Changing an antibody Fv against a bacterial RNA-binding S4 domain-containing protein

Target sequence: MIRLGQFLKFANLAETGGMARELIAEGAVSVNGEKETRRGRQLHPGDVVTVRSGDQQVTETVDLSGEIDVPW

Starting Fv: VH: QVQLQQSGPRLVRPSQTLSLTCAISGDSISNRFIAWSWIRQSPSRGLEWLGRTHYRRSWLNDYAVSVKSRITVNPDTSRNQFTLQLNSVTPEDTALYYCARGFSFILAFDIWGQGTLVTVSS VL: QSALTQPASVSGSPGQSITISCTGTSSDVGDLDEASWYQQHPDKAPKVLLYEVSKRPSGVSSRFSGSKSGNTASLTISGLQAEDQADYHCSSDLINQPTVFGGGTKLTVL

Predicted starting complex, target first:
């Protein structure tokens, strides 16, 4: 499970956690077509995240396939 | 078990380049959930995060504002290691240098190298 | 100095609880949701105690707990023991870089 703010960093849609927080608070981020202002929104595989800036937008689908090797 | 082994010179002259290597065992440098960092420590500045390299669809680097004009962190996938290069060093760069394993989306450094004390003096 | 301020030192007696603060000093720090804490004994590398404010990695004693309020994250050590005498560092993300460390706190156990 990954939170919206973490996903923005993971997908390189935000360089830092602070940047991710600001994008979400500004209303620049949508999940499955609906604006999301909660940085802690839980995401699932297949969810679609869009970041808008002016008339540009970038869309990424949540894909956590692969090995997560965390010792805890 | 994941381990980080550091190597490199311990004495560097002012104006030269400080170069250190961190070899990774038990994990892949290309692990997309991991970010590989350099962190240094001195009595006057405490712990300072310097920069990292991490792989997503391509190699990405992030550097601390204080050193970004002088720093390079390079992955070496064939040797499963990454390097620190810090240019134009001064005595203020004297510190204990660590490499550390972090994560792409969690702020935590759970595995650290043994540390290398680098002295910058003439 | 650092974007994160910690007291230079704290002390306590065995069995007591102590709390170490980590306060954001600029708007670049944000809400501290990514705060992490490290214990460092002399001549050793830091060891992660907490991440995401209050989560403990496997193998870290439940005597270590974390919280945040406003722009301050806190590490609490309960049931203080002699081996807790060490340096403690906090960390957070910033707007302009992935992480920064506080200046560190020396804990003395009397």

The site comprised helical target residues such as Lys9, Phe10, Arg21 and Glu22, loop residues such as Arg3, Thr16 and Arg39, the strand residue Glu60, and an acidic and hydrophobic tail from Asp63 to Trp72. Antibody residues are marked VH or VL, and numbering is sequential along each chain. All structures and binding outcomes here were computed, and none came from an assay.

The starting Fv, which could not be placed reliably on the target, was the first template, meaning the best design so far. A variant with VH p.Asp27Tyr and VL p.Glu34Leu, p.Ile95Leu and p.Gln97Tyr was predicted to bind more weakly and was dropped. Its placement was also uncertain, so contacts offered no explanation.

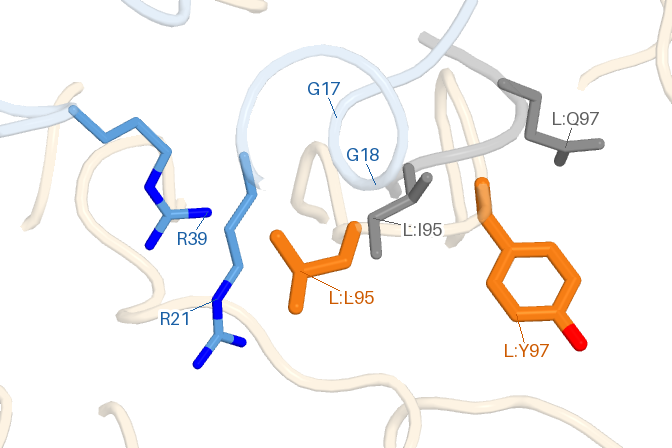
VL p.Ile95Leu and p.Gln97Tyr near target Gly17, Gly18, Arg21 and Arg39, with the old binder laid onto the new pose, old side chains gray, new ones orange and target residues blue. These views use one predicted model apiece and draw its polar contacts as dashes; the text goes by what most predictions agree on, which may be fewer bonds.

VH p.His54Arg, in CDR-H2, was predicted to bind more tightly and became the template. The complex now had a well-defined pose, with the arginine hydrogen bonding to the backbone of target Lys9 and Phe10. Its long reach and several donor groups probably suited those carbonyl oxygens.

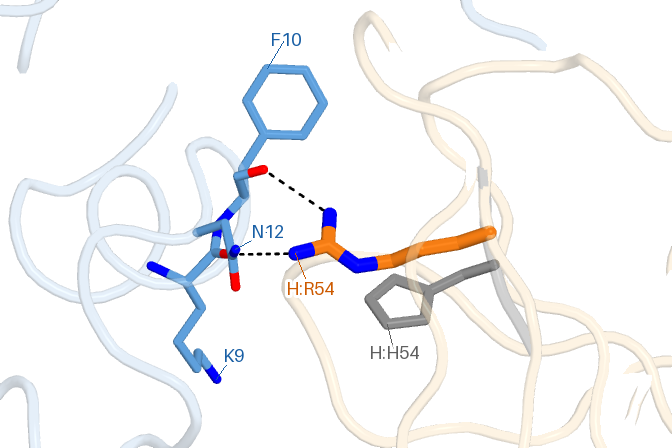
VH p.His54Arg with target Lys9, Phe10 and Asn12.

Combining VH p.Arg54Asn and p.Arg101Leu weakened predicted binding, and the template stayed. The pose became uncertain again. VH Arg101 had only grazed the target's tail, so losing the VH Arg54 hydrogen bonds was the likelier cause, though the changes were not separated.

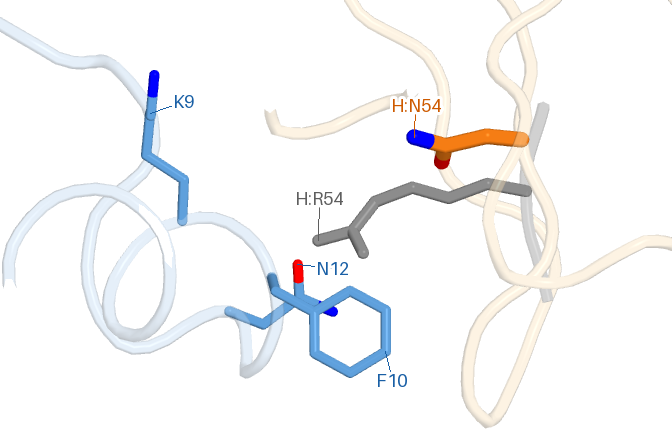
VH p.Arg54Asn with target Lys9, Phe10 and Asn12.

A variant carrying VH p.Phe103Tyr, VH p.Leu107Asp and VL p.Leu94Ala was predicted to bind more tightly, and all three were kept. In CDR-H3, VH Phe103 had rested against target Pro71 and Trp72. Tyrosine, which adds a hydroxyl to the ring, lay against Val70 and Trp72 and hydrogen bonded to the backbone of Asp69 and Val70. VH Asp107 had no stable partner, while VL Ala94 retained a backbone bond to target Thr16 and added one to Gly18. VL Glu34 and Asp93 also gained salt bridges to target Arg3 and Arg21, respectively. No single change could be credited.

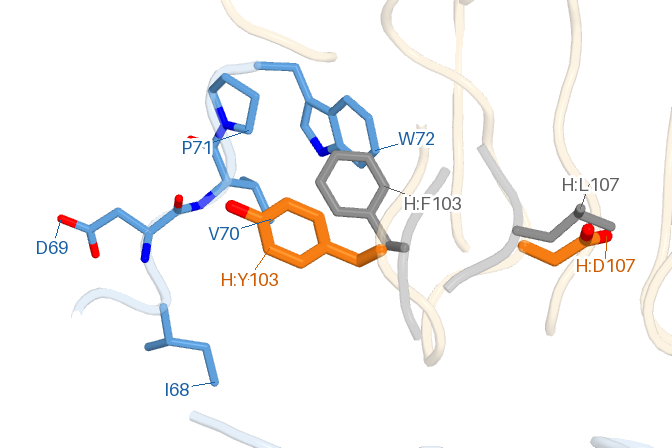
VH p.Phe103Tyr and p.Leu107Asp with target Ile68 through Trp72.

With VH p.Ile34Leu and VL p.Gln97Glu, predicted binding was about the same, and neither was adopted. VH position 34 still lacked a lasting contact, and VL position 97 still only brushed target Thr16. New salt bridges elsewhere brought no evident net benefit.

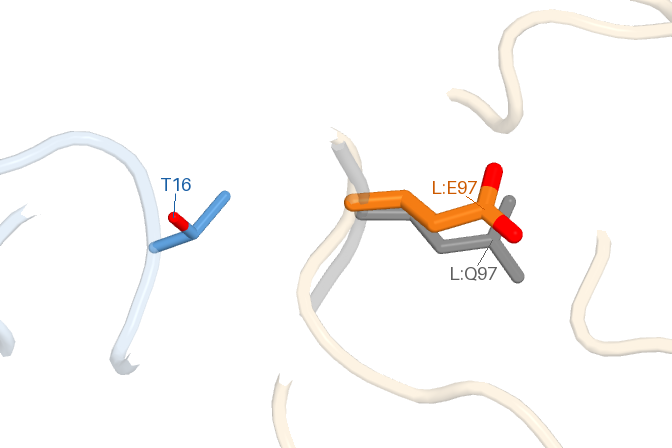
VL p.Gln97Glu with target Thr16.

The same two changes, joined by VH p.Arg56Phe and p.Gly102Ser, gave tighter predicted binding and a new template. VH Phe56 lay against target Phe10 and Ala11, as arginine had, but gave up a hydrogen bond to Ala11 and a salt bridge to Glu60. VH Ser102 made no stable contact. Since the first pair had been neutral, the added pair probably mattered, perhaps because an aromatic ring suited this nonpolar patch.

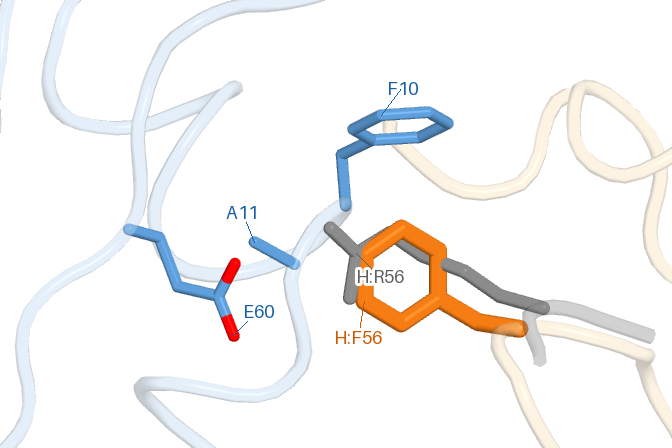
VH p.Arg56Phe with target Phe10, Ala11 and Glu60.

VH p.Ile106Leu together with VL p.Ala35Val was predicted to bind more weakly and was discarded. The leucine kept faint contacts with target Gln6 and Lys9 and added one with Trp72, while VL position 35 had no steady partner. These small differences did not explain the loss.

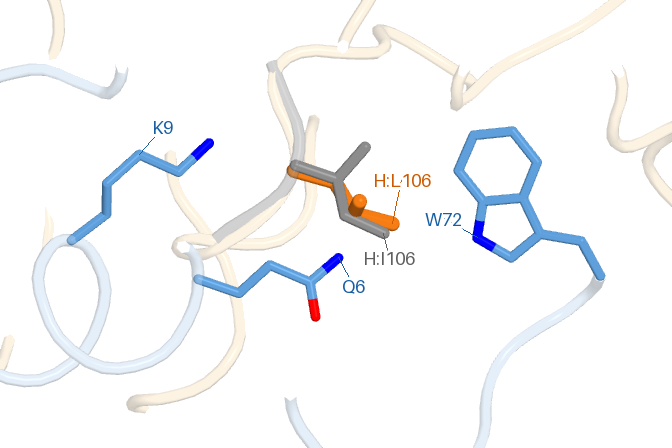
VH p.Ile106Leu with target Gln6, Lys9 and Trp72.

On its own, VL p.Ala35Val also weakened predicted binding and was not kept. Although this CDR-L1 residue did not engage the target, VL Ile95 lost its packing against target Met19 and Glu22, and VL Pro98 against Thr16. The bulkier valine may have displaced CDR-L3, and could have accounted for the preceding result too.

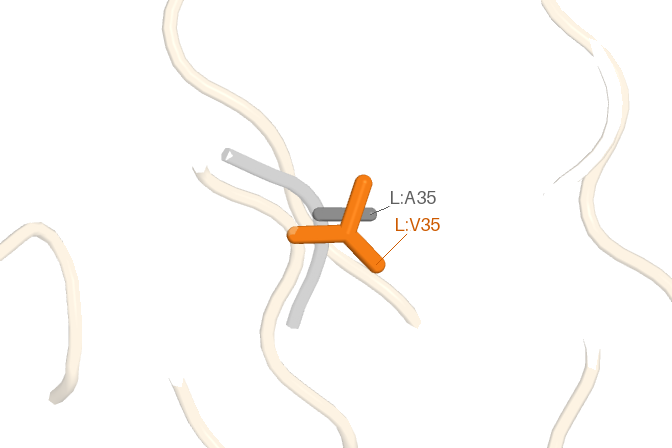
VL p.Ala35Val, with no target residue near enough to draw.

VH p.Ala108His left predicted binding essentially unchanged, so the template stood. A glancing contact moved from target Trp72 to Pro71. VH Phe105 and VL Tyr51 gained packing against the target's tail, without apparent advantage.

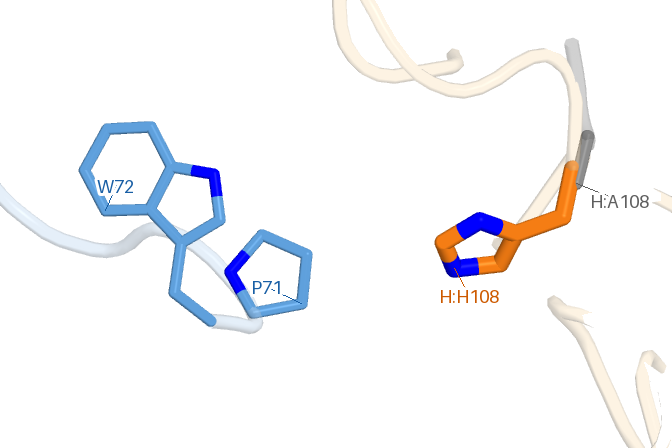
VH p.Ala108His with target Pro71 and Trp72.

The VL p.Asn96His variant was predicted to bind about as tightly as the template and did not replace it. Both side chains merely skimmed target Thr16, suggesting a peripheral position.

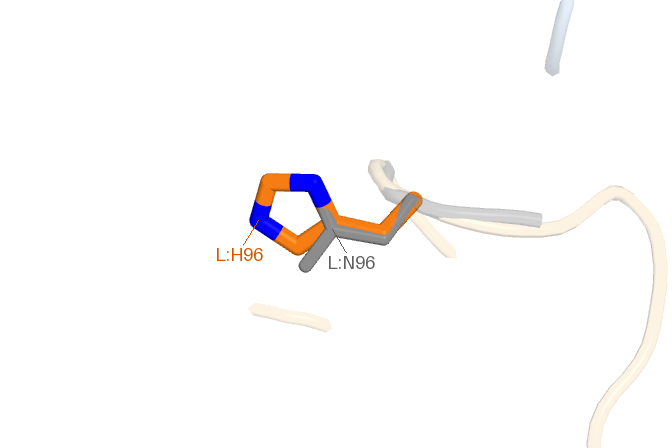
VL p.Asn96His, with no target residue within drawing range.

VH p.Phe105His made little difference to predicted binding and was set aside. Histidine lost packing against target Phe10 but preserved it against Ile2 and Gln6, and its backbone still bonded to Lys9. A smaller, more polar ring apparently sufficed.

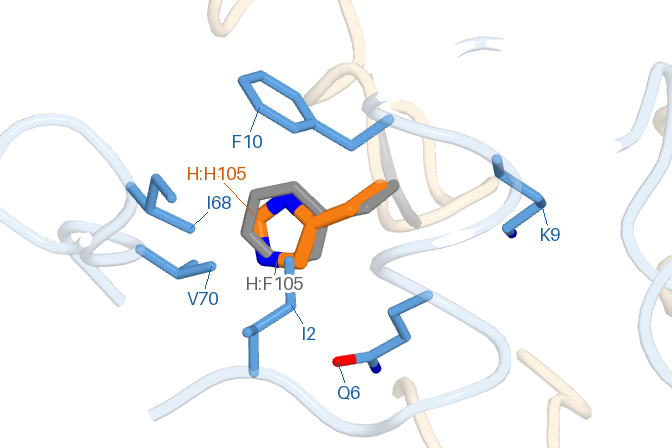
VH p.Phe105His with target Ile2, Gln6, Lys9, Phe10, Ile68 and Val70.

A variant with VH p.Phe33Tyr and p.Phe56Arg plus VL p.Ala94Leu and p.Ile95Thr was predicted to bind far more weakly and was rejected. VH Tyr33 exchanged target Glu67 for Ile68, and VH Arg56 regained its salt bridge to Glu60. VL Leu94 lost the backbone bond to target Gly18, while VL Thr95 traded packing against Gly18, Met19 and Glu22 for a hydrogen bond to Glu22. The new polar contacts may have been poor compensation for a looser CDR-L3 fit, but no change was isolated.

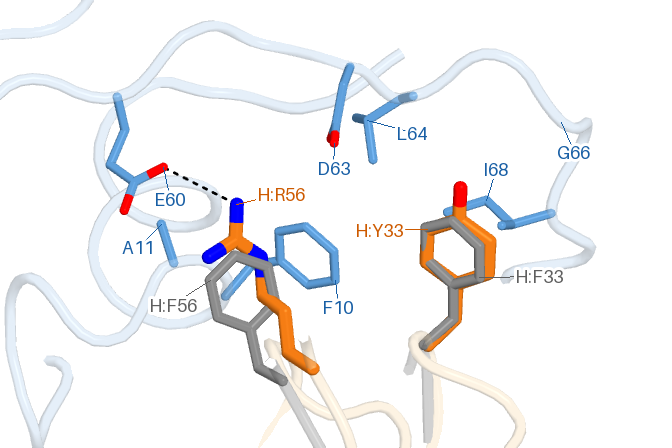
VH p.Phe33Tyr and p.Phe56Arg with target Phe10, Ala11, Glu60, Leu64 and Ile68.

Predicted binding was weaker with VH p.Asn31Val and p.Tyr103Trp, and both were dropped. Valine lost a faint contact with target Ile68. Tryptophan covered Trp72 as well as Val70 and Pro71, while VL Ile95 lost target Met19. A larger ring with more partners thus did not ensure improvement, though either change could have been responsible.

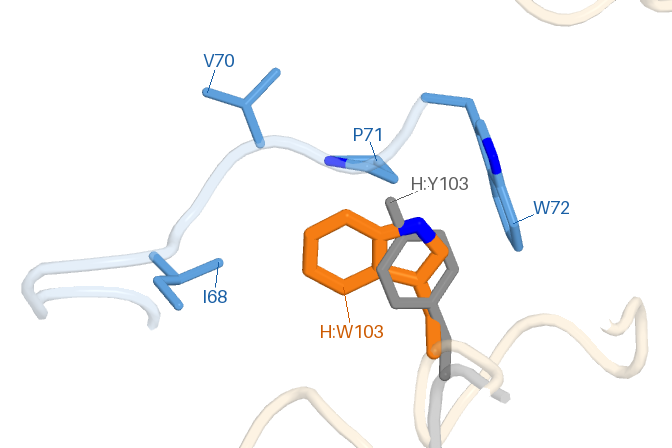
VH p.Tyr103Trp with target Ile68, Val70, Pro71 and Trp72.

Pairing VH p.Ile106Leu with p.Ala108His produced a variant predicted to bind more tightly, which became the template. Where isoleucine had grazed target Gln6 and Lys9, leucine settled against Pro71, and the histidine had no persistent contact. VH Leu34 and Phe105 gained packing against target Ile68 and Val70, respectively, and VH Arg32 formed a salt bridge with Asp63. Histidine alone had been neutral, so leucine, possibly with its help, seemed to improve the fit to the tail.

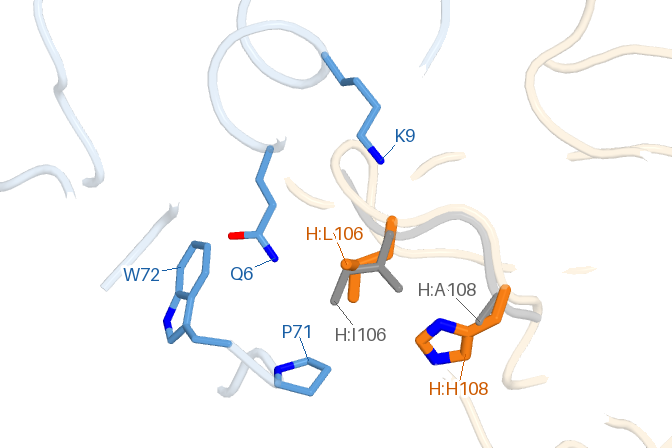
VH p.Ile106Leu and p.Ala108His with target Gln6, Lys9, Pro71 and Trp72.

VH p.Arg54Lys, VH p.Phe56Pro and VL p.Tyr51Phe together made predicted binding much weaker, and the template was retained. Lysine kept the positive charge but not the bonds to the backbone of target Lys9 and Phe10, suggesting that arginine's geometry mattered. Proline scarcely reached target Phe10, and the framework residue VL Phe51 lost Pro71. Any of these losses could have contributed.

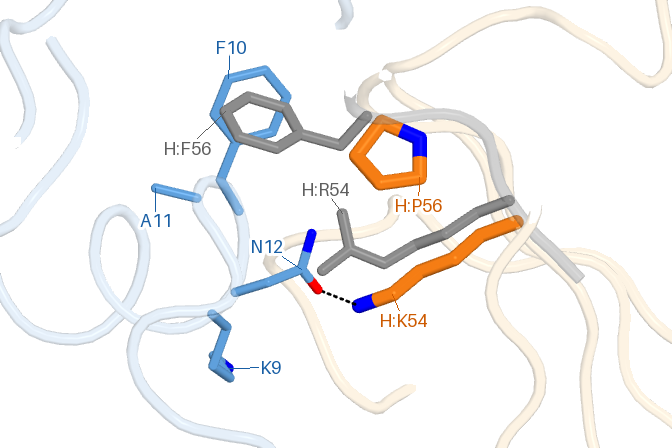
VH p.Arg54Lys and p.Phe56Pro with target Lys9 through Asn12.

With VH p.Phe56Arg, VH p.Arg57Ser and VL p.Ile95Val, the Fv was predicted to bind far more weakly, and none was carried forward. VH Arg56 bonded to the backbone of target Phe10 but lost packing against Ala11. Serine removed the salt bridge to target Glu60, and the shorter valine no longer packed against Met19. VH Arg32 also let go of target Phe10 and Asp63, so the damage was plausibly cumulative.

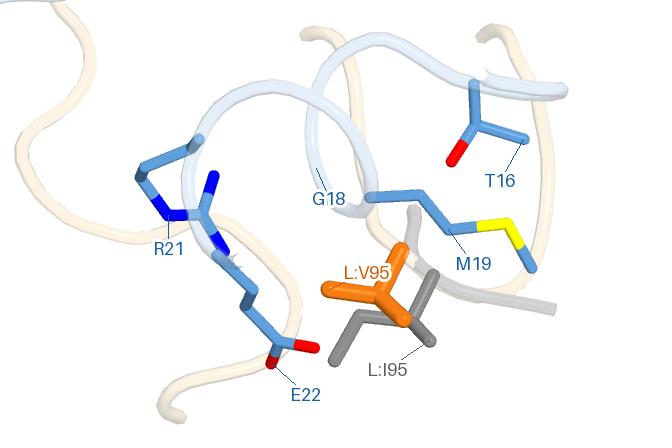
VL p.Ile95Val with target Thr16, Gly18, Met19, Arg21 and Glu22.

VH p.Phe33Val and p.Leu106Phe, combined with VL p.Asp33Tyr and p.Ile95Val, gave weaker predicted binding and left the template in place. VH Val33 kept target Phe10 and gained Ile68 but lost Leu64, Gly66 and Glu67, while VH Phe106 still met Pro71. VL Tyr33 lay against target Arg39 without aspartate's salt bridge, and VL Val95 again lost Met19. Reduced packing and the missing charge pair were both possible causes.

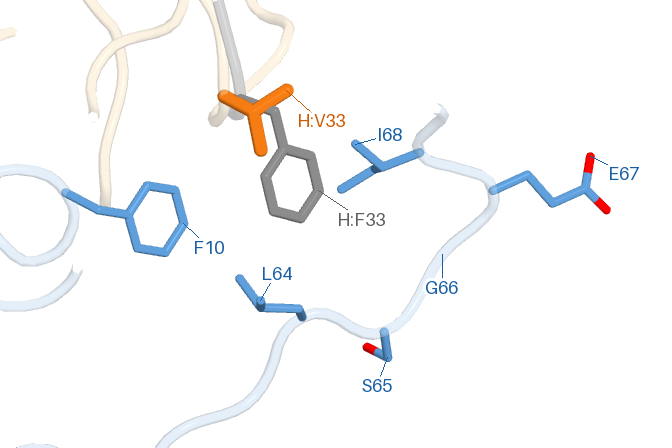
VH p.Phe33Val with target Phe10 and Leu64 through Ile68.

VH p.Tyr103Val was predicted to bind more weakly and was not adopted. Tyrosine had lain against target Ile68, Val70 and Pro71 and bonded to the backbone of Asp69, whereas valine only brushed Val70 and Pro71. This single change suggested that a small hydrophobic side chain could not span the tail.

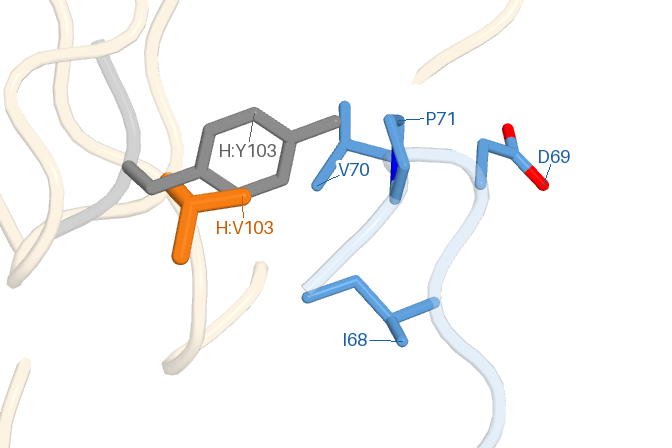
VH p.Tyr103Val with target Ile68 through Pro71.

The best design carried VH p.Ile34Leu, p.His54Arg, p.Arg56Phe, p.Gly102Ser, p.Phe103Tyr, p.Ile106Leu, p.Leu107Asp and p.Ala108His, with VL p.Leu94Ala and p.Gln97Glu. It had a confidently modelled interface and was predicted to bind far more tightly than the starting Fv.

Its sequence: VH: QVQLQQSGPRLVRPSQTLSLTCAISGDSISNRFLAWSWIRQSPSRGLEWLGRTRYFRSWLNDYAVSVKSRITVNPDTSRNQFTLQLNSVTPEDTALYYCARSYSFLDHFDIWGQGTLVTVSS VL: QSALTQPASVSGSPGQSITISCTGTSSDVGDLDEASWYQQHPDKAPKVLLYEVSKRPSGVSSRFSGSKSGNTASLTISGLQAEDQADYHCSSDAINEPTVFGGGTKLTVL

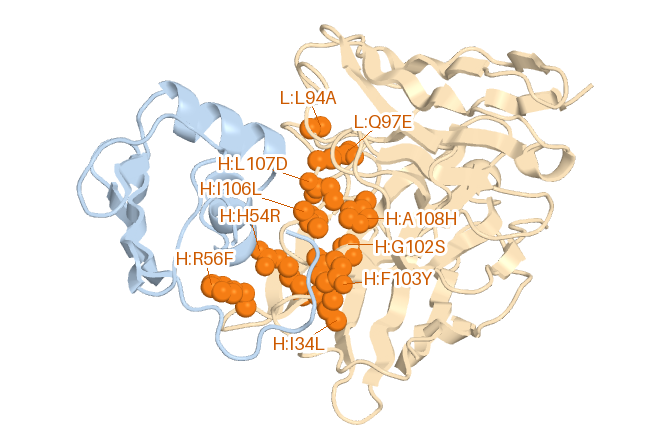
The whole final complex, with the target pale blue, the binder pale orange and side chains that differ from the start as orange spheres.

Around target Lys9 to Ala11, the predictions favored arginine at VH 54 to bond with the backbone, accompanied by phenylalanines at VH 33 and 56 against Phe10. Along the target's tail, they favored tyrosine at VH 103, supported by leucine at VH 106, while VH 105 accepted either phenylalanine or histidine. Near target Thr16 to Glu22, the preferred pairing was a small alanine at VL 94 and an isoleucine at VL 95 long enough to reach Met19. Complementary charges completed the modelled interface: VH Arg32 and Arg57 met target Asp63 and Glu60, while VH Asp107 and VL Asp33, Glu52 and Asp93 met target Lys9, Arg39, Arg3 and Arg21, respectively.

Single changes gave the clearest guidance, favoring VH Arg54 and disfavoring valine at VH 103 or VL 35, even though the latter made no direct contact. Less certainly, because they were changed in groups, the predictions argued against replacing VH Phe33 or Phe56, shortening VL Ile95, or removing the charges at VH 57 and VL 33.